# Reading the interface of a dUTPase minibinder

The starting design is a 74-residue minibinder that rests its third helix and the following loop against dUTPase from Ligilactobacillus agilis.

Target sequence: MDITKMLTFARNYPLRPLVPSKTFSEKEQLAGQYVLVIYYLGQLMGSIQANQAALQAYCNALQAFLQIANERKWTYKMLVDDELLAQIEQKWASQSLNTVYLILEQQLNKSYFENNQAAFVHAWHIFLKFGLVDLGFTAGEIEAQYLQA

Starting binder: GTLRINSPRARRALRRLLRRARREDISAHAVRLLLSSIDSGRISVEDIQELELQIDPAEPDEDIEILKEFARSQ

Computed backbone of the complex, before any changes:
């Protein structure tokens, strides 16, 4: 999965904030980006029974993650190598997808309110595992769907 | 379904995870879960999976693997 290409795509074709703001403050822009990833994670939960709709919702959430990484300059922590994939792919499939969602929100909120890179990277790893293991998407399916313009 | 923790190896893994969770400030929820499991002597597969997520699923963890092996043997 080529995260560098996906980061470039997110810069060139960004998802818009849900609530437009008249202010250009960095804090307000970041708040909007965190609301956006949480919104698309919610849409993903609502689409789980519809496999193709779930893949698109997953890719929208993925792009929202990468937009935060671009804005915060945390892009080097988003890279996915074979060691990371192997570590994630050996994990057990979660029995509670609701718990996965709640822990994702917990880490994303900690990341925003505490300016915490480690919490964001932790959320990113949970999100990768969610797609690759719990939802059963392949890295190839995710990349192909994501880059479809 | 919770499992009775009848393995000294699994009990030691729980105590190590608790010390790590406190030292690294992983989460208050993980600490509460670990304390509850130690005090009750019981743990579920769901608890083990939640601990793995709270620690970071990208990281290998010997104590999580010990708990998984215990659960698998039941």

On binder helix 3, Leu53 lies against the target's Val100, Ile103 and Ile126, while Val45 and Gln49 meet the target loop around Trp92. The binder's Asp56, Pro57 and Ala58 run along the target helix bearing His122, His125 and Lys129, and Lys68 reaches Trp92 from binder helix 4.

All structures and outcomes here are model predictions, untested by experiment. Each mutant carries edits to the current lead, initially the starting design, and is compared with it.

## The binder's loops and nearby positions

Binder Asp56 hydrogen-bonds to target His122 and His125, and Pro57 rests on target His125, Ile126 and Lys129. Should I expect Asp56Thr/Pro57Ile to boost binding?

Prediction: No, expect a steep decline. The mutant has no reliable modelled placement. Losing both a hydrogen-bonding carboxylate and proline's rigid ring may unsettle the loop, though their effects cannot be separated.

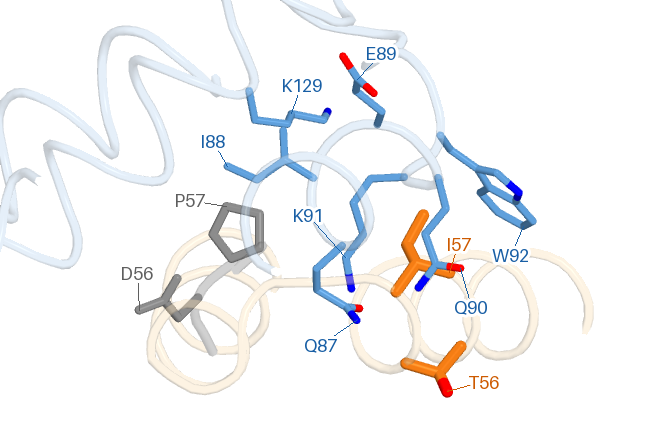
Asp56Thr/Pro57Ile is overlaid on the earlier pose near target Lys91, Trp92 and Lys129, with old side chains gray, new ones orange and target residues blue. Each close-up shows one of several predicted models, with close polar atoms joined by dashes; the text follows the consensus of the predictions, so the two can differ.

Binder Glu52 forms a salt bridge with target Lys91, and Pro57 lies against the target's His125 helix. Is Glu52Met/Pro57Tyr a favourable change for binding?

Prediction: No, highly unfavourable. No dependable pose emerges. Methionine cannot pair with lysine's charge, and tyrosine may be too bulky for proline's place.

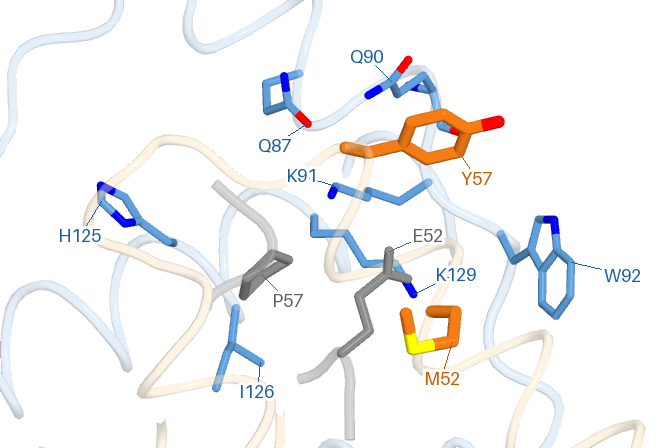
Glu52Met/Pro57Tyr is overlaid on the earlier pose beside target Lys91, His125, Ile126 and Lys129.

Binder Leu53 covers the target's nonpolar Val100, Ile103 and Ile126, while Asp56, Pro57 and Ala58 all meet target His125. Would ordering Leu53Asn/Asp56Asn/Pro57Ile/Ala58Val give me a better binder?

Prediction: No, a much worse one, with no trustworthy pose. A polar amide probably suits leucine's greasy patch poorly, but the loop edits could matter as much.

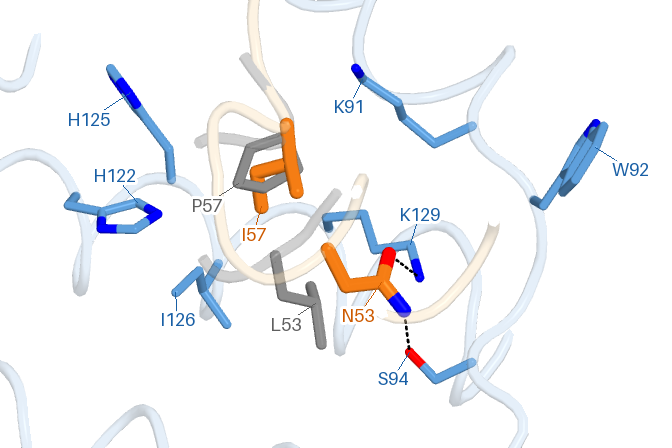
Leu53Asn and Pro57Ile are shown with target His122, His125, Ile126 and Lys129.

Binder Asp25, in an earlier loop, only grazes target Lys110. Does Asp25Gly weaken or strengthen the grip?

Prediction: It weakens it greatly, leaving the binder's position uncertain. So faint a contact does not explain the result.

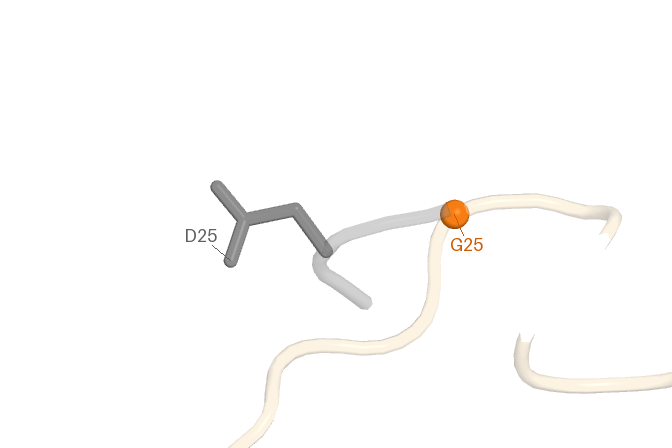
Asp25Gly is overlaid on the earlier pose, with no target residue near enough to draw.

Binder Glu59, in the loop after helix 3, hydrogen-bonds through its backbone to target Lys91. Should I expect Glu59Ser to boost binding?

Prediction: No, expect a sharp fall, with no settled pose. Serine has the same backbone groups, so the contact offers no direct explanation. The starting design remains the current lead.

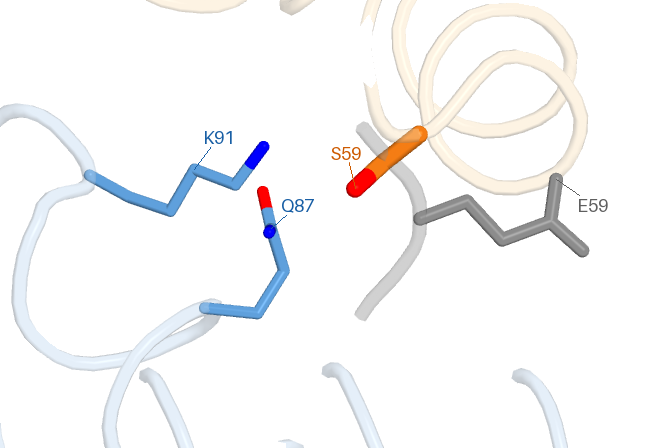
Glu59Ser is overlaid on the earlier pose near target Gln87 and Lys91.

## Helix 3 and the surrounding scaffold

Binder Gln54, on helix 3, leans on target Ile103 and hydrogen-bonds to target Gln106. Is Gln54Trp favourable for binding?

Prediction: Yes, favourable, and this mutant becomes the current lead. Trp54 spreads across target Ile103, Gln106 and Gln107, and its broad ring probably buries more of that helix than glutamine can. Binder Glu52 gains a hydrogen bond to the target's Trp92 backbone and Leu53 reaches target Lys129, although the Asp56 backbone loses its bond to His122.

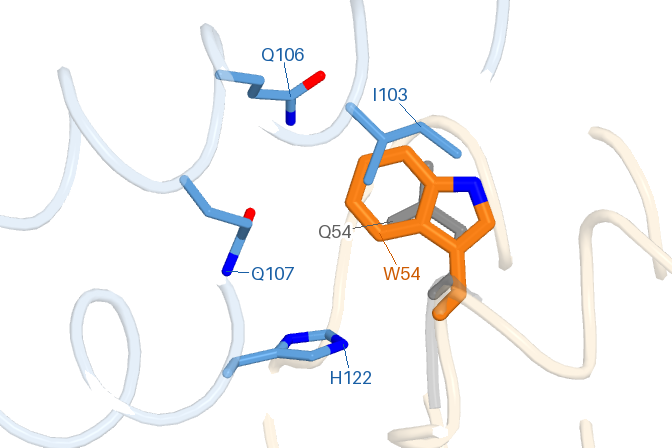
Gln54Trp is shown with target Ile103, Gln106, Gln107 and His122.

In the current lead, Arg11 on helix 1 has no lasting target contact, and Arg72 on helix 4 brushes target Trp92. The Asp25 and Glu59 backbones hydrogen-bond to target Lys110 and Lys91, respectively. Would ordering Arg11Val/Asp25Gly/Glu59Ile/Arg72Glu give me a better binder?

Prediction: Yes, a better binder, and all four edits carry forward. Glu72 settles against target Trp92, Val11 stays clear, Gly25 skims Lys110, and Ile59 skims Gln87 and Lys91. The contacts newly gained by binder Glu52 and Leu53 disappear, as does that of Trp54 with Gln107. The Glu72 packing may help, but no edit is isolated. Asp25Gly, damaging alone in the starting design, is tolerated in this setting.

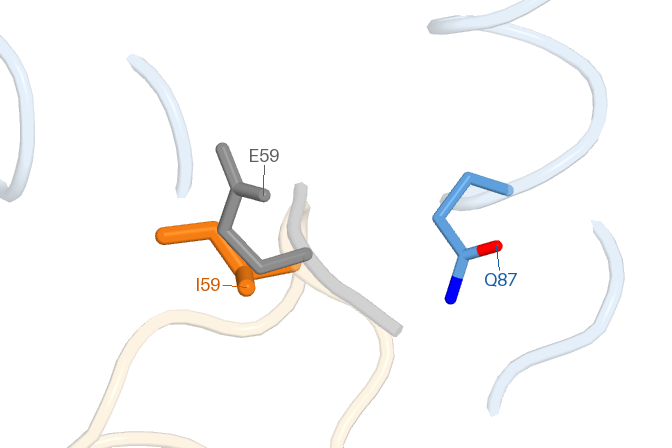
Glu59Ile is shown beside target Gln87.

Binder Asp56 touches target His122 and hydrogen-bonds to His125, while Pro57 meets target Ile126 and Lys129. Does Asp56Leu/Pro57Trp weaken or strengthen the grip?

Prediction: It weakens it severely, and no credible pose remains. Leucine's side chain cannot hydrogen-bond to histidine, and tryptophan may overcrowd the loop.

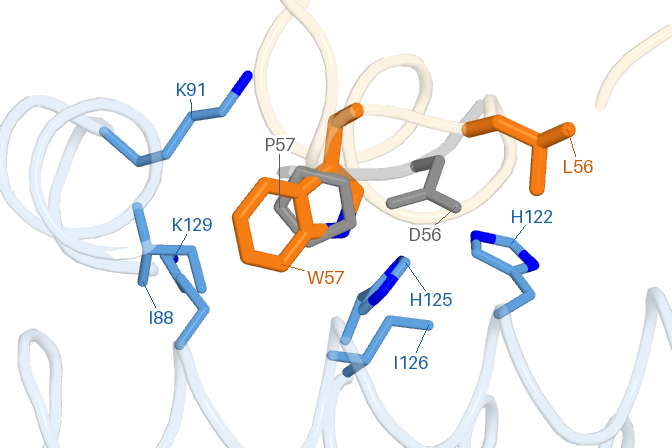
Asp56Leu/Pro57Trp is shown with target His122, His125, Ile126 and Lys129.

Binder Leu3, near the N-terminus, has no persistent contact with the target. Should I expect Leu3Tyr to boost binding?

Prediction: No, expect essentially no change. Tyr3 also stays off the interface, which probably explains the indifference. The edit is not kept.

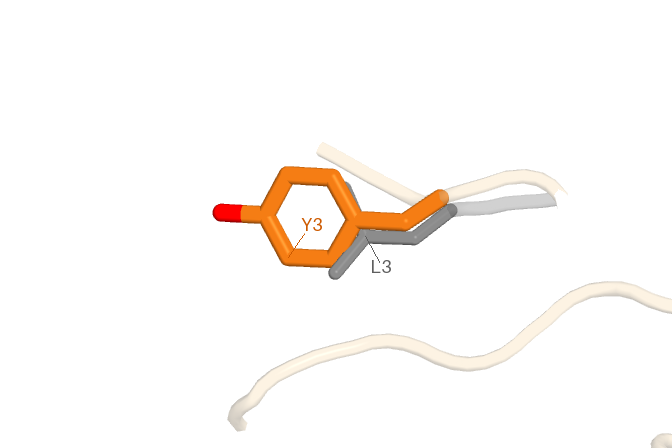
Leu3Tyr is shown with no target residue close enough to draw.

Binder Val45, on helix 3, rests against target Trp92. Is Val45Thr a favourable change for binding?

Prediction: Neutral, neither favourable nor harmful, so the current lead stays. Similar in shape to valine, Thr45 keeps the Trp92 contact and adds a hydrogen bond to target Gln95. Binder Gln49 also bonds to Gln95, and Ile48 meets Trp92. The new bonds may do little more than replace bonds to water.

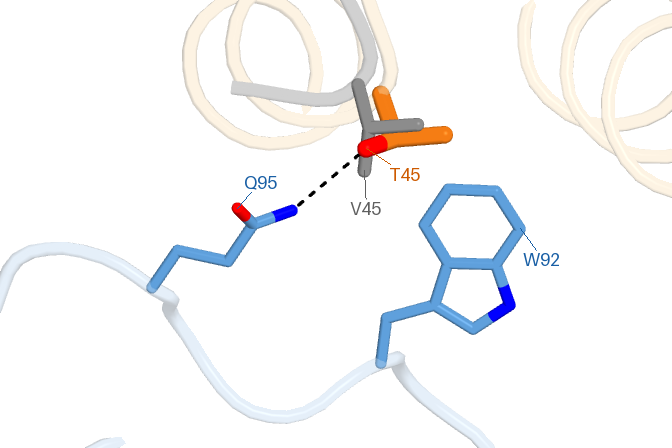
Val45Thr is shown with target Trp92 and Gln95.

Binder Ala10 on helix 1 and Ser36 on helix 2 make no regular target contact, and Ile55 on helix 3 only grazes target His122. Would ordering Ala10Val/Ser36Arg/Ile55Phe give me a better binder?

Prediction: Yes, a better binder, which becomes the current lead. Val10 and Arg36 remain off the interface, and Phe55 still only grazes His122. Elsewhere, binder Ile48 meets target Trp92, Leu53 regains Lys129, and Glu52 trades its Lys91 salt bridge for a hydrogen bond to the Trp92 backbone. The benefit may be indirect, through how the binder holds helix 3, and cannot be assigned to one edit.

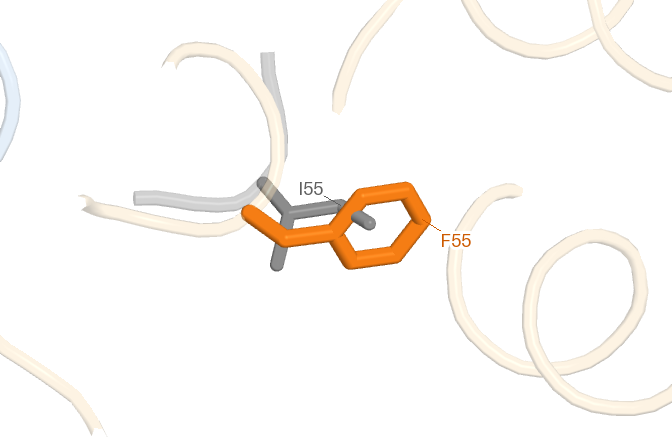
Ile55Phe is shown with no target residue within drawing range.

## The face spanning target Trp92, Ile103 and His125

Binder Glu50 touches target Thr99, and Glu52 meets Lys91 and the Trp92 backbone. Leu53 covers target Val100, Ile103, Ile126 and Lys129, with Pro57 alongside on His125, Ile126 and Lys129. Does Glu50Tyr/Glu52Tyr/Leu53Tyr/Pro57Ala weaken or strengthen the grip?

Prediction: It weakens it substantially. Tyr53 keeps target Val100 and Ile103 but leaves Ile126 and His122 for Ser94, Ser96 and Thr99. Tyr52 lies on Trp92, while Tyr50 and Ala57 make only glancing contact. Binder Asp56 gains salt bridges to target Lys91 and Lys129, but Gln49 loses its hydrogen bonds to the target loop. The added bulk and missing proline seem to shift the interface out of register.

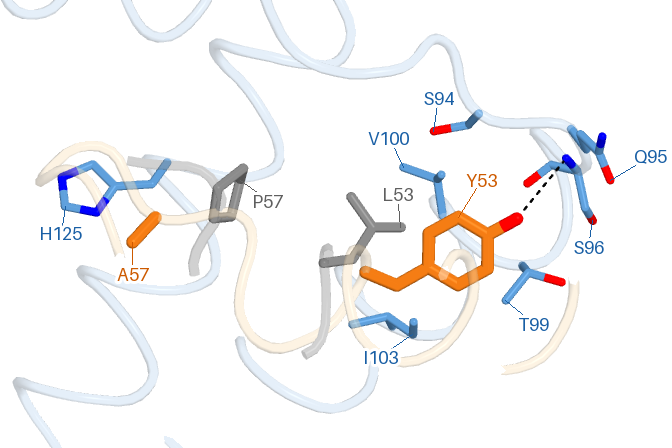
Leu53Tyr and Pro57Ala are shown with target Ser94, Ser96, Val100, Ile103 and His125.

Binder Leu35, on helix 2, has no stable target contact. Val45 touches target Trp92, Trp54 covers Ile103 and Gln106, and Pro60 rests on Gln87. Should I expect Leu35Glu/Val45Ser/Trp54Gln/Pro60Leu to boost binding?

Prediction: No, expect a large decline. Gln54 retains only target Ile103, Ser45 and Leu60 touch weakly, and Glu35 stays away. Binder Glu72 gains a hydrogen bond to target Trp92, but Leu53 loses Ile126, and Ala58 loses Leu84 and Ile88. Removing tryptophan reverses an earlier gain and probably contributes, although the other edits may share the cost.

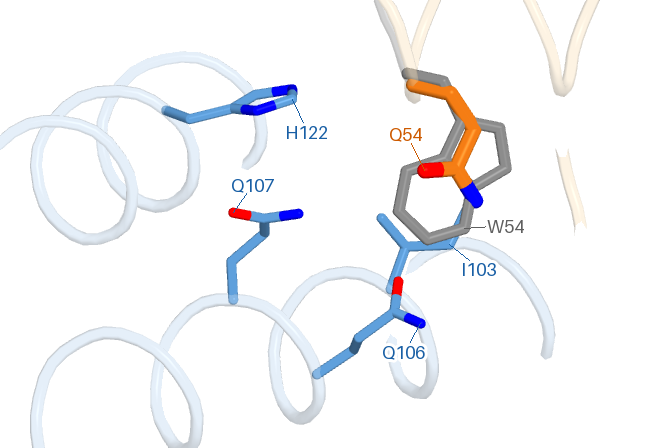
Trp54Gln is shown with target Ile103, Gln106, Gln107 and His122.

Binder Val45 and Gln49 both touch target Trp92, and Gln49 also hydrogen-bonds to the target backbone at Ala93 and Gln95. Is Val45Gly/Gln49Ala favourable for binding?

Prediction: Yes, favourable, and this mutant becomes the current lead. Gly45 and Ala49 only brush the target loop, while binder Ala71 now meets Trp92. Smaller side chains may let helix 4 settle against the tryptophan, though neither edit is tested alone. The Gln49 hydrogen bonds appear dispensable.

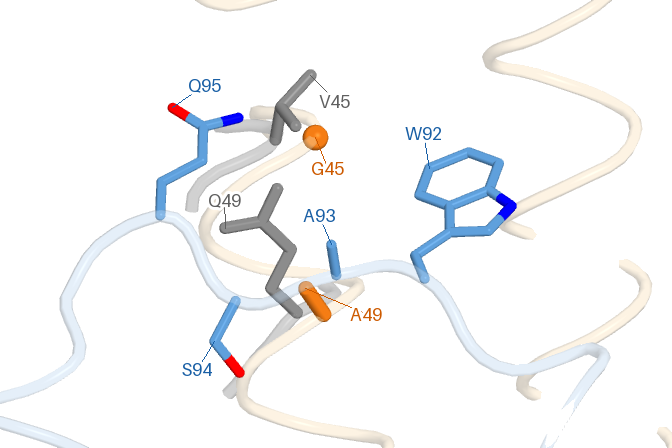
Val45Gly/Gln49Ala is shown with target Trp92, Ala93, Ser94 and Gln95.

Binder Ile26 grazes target Gln107, and Asp56 hydrogen-bonds to His122 and His125. Ala58 nestles against target Leu84, Ile88 and His125, and Glu72 lies on Trp92. Would ordering Ile26Lys/Asp56Glu/Ala58Lys/Glu72Asp give me a better binder?

Prediction: No, a far worse one. Glu56 only brushes the histidines, Lys58 leaves alanine's niche, and Lys26 and Asp72 make no lasting contact. Binder Leu53 loses target Val100, Pro57 loses Lys129, and Lys68 loses its bond to the Gln90 backbone. Longer side chains at 56 and 58 may push the loop away.

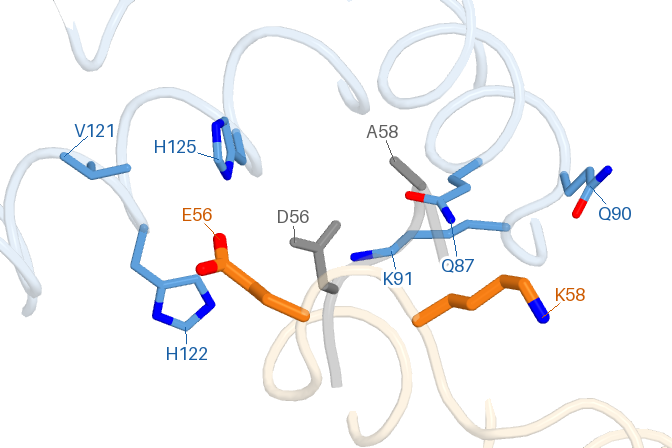
Asp56Glu and Ala58Lys are shown near target Gln87, Lys91, His122 and His125, with the old binder overlaid on the new pose.

Binder Ile26 skims target Gln107, Glu46 touches Gln95, and Asp56 holds His122 and His125. Does Ile26Ala/Glu46Asp/Asp56Glu weaken or strengthen the grip?

Prediction: It weakens it drastically, with no convincing pose. Glutamate preserves the charge at 56, so this second setback suggests that length matters, though other edits accompany it both times.

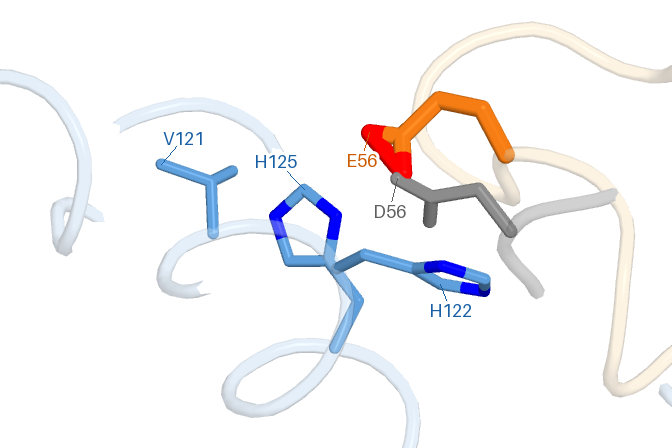
Asp56Glu is shown with target Val121, His122 and His125.

Binder Glu24, on helix 1, has no consistent target contact. Leu53 meets target Val100, Ile103 and Lys129 and bonds through its backbone to His122, while Glu72 rests on Trp92. Should I expect Glu24Leu/Leu53Phe/Glu72Arg to boost binding?

Prediction: No, expect a major decline. Phe53 keeps target Val100 and Lys129 and reaches Ser94 and Ile126, but gives up Ile103 and His122. Arg72 only grazes Trp92, and Leu24 grazes Lys110. Binder Glu52 regains its Lys91 salt bridge, while Ile59 and Lys68 lose their bonds to target Lys91 and Gln90. An aromatic ring may fit leucine's site poorly, and the edit at 72 may add to the loss.

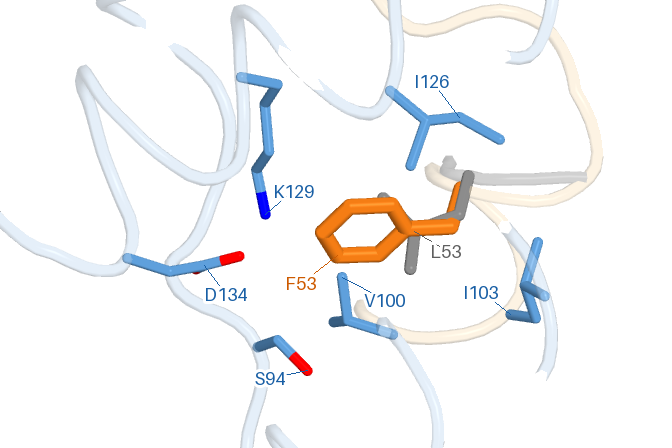
Leu53Phe is shown with target Ser94, Val100, Ile103, Ile126 and Lys129.

## What this target wants from a binder

The best design overall is the Val45Gly/Gln49Ala mutant, which also inherits Gln54Trp, Arg11Val/Asp25Gly/Glu59Ile/Arg72Glu and Ala10Val/Ser36Arg/Ile55Phe. It is predicted to bind far better than the starting design, and its interface is modelled with confidence.

Final binder: GTLRINSPRVVRALRRLLRRARREGISAHAVRLLLRSIDSGRISGEDIAELELWFDPAIPDEDIEILKEFAESQ

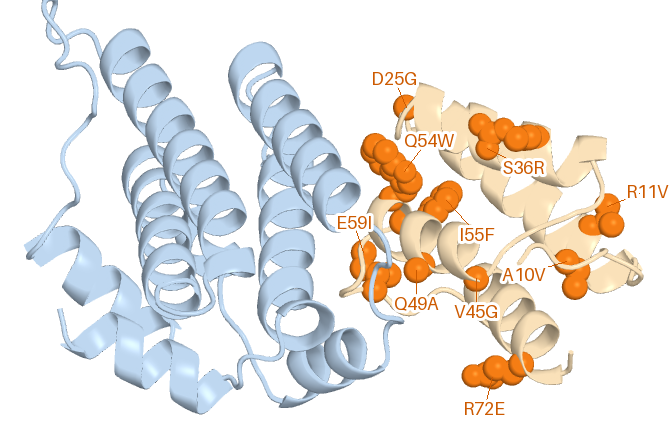
The final complex shows the target in pale blue and the binder in pale orange, with side chains that differ from the start as orange spheres.

The predictions favour a nonpolar centre on binder helix 3: leucine at 53 against target Val100 and Ile103, and a broad tryptophan at 54 across Ile103 and Gln106. The tryptophan is the only gain traced to a single edit.

In the following loop, they favour a short aspartate at 56 for the target's His122 and His125, a rigid proline at 57 against Ile126 and Lys129, and a small alanine at 58 beside Leu84 and Ile88. Around target Trp92, they favour small residues at binder positions 45 and 49, with Ile48, Lys68, Ala71 and Glu72 providing the packing.

The predictions argue against polar or aromatic replacements for Leu53, longer side chains at 56 and 58, and replacing Asp56 or Pro57 generally, although all of this evidence comes from combined edits. They also caution against adding hydrogen bonds or salt bridges for their own sake, since the better designs appear to depend more on how closely the surfaces fit.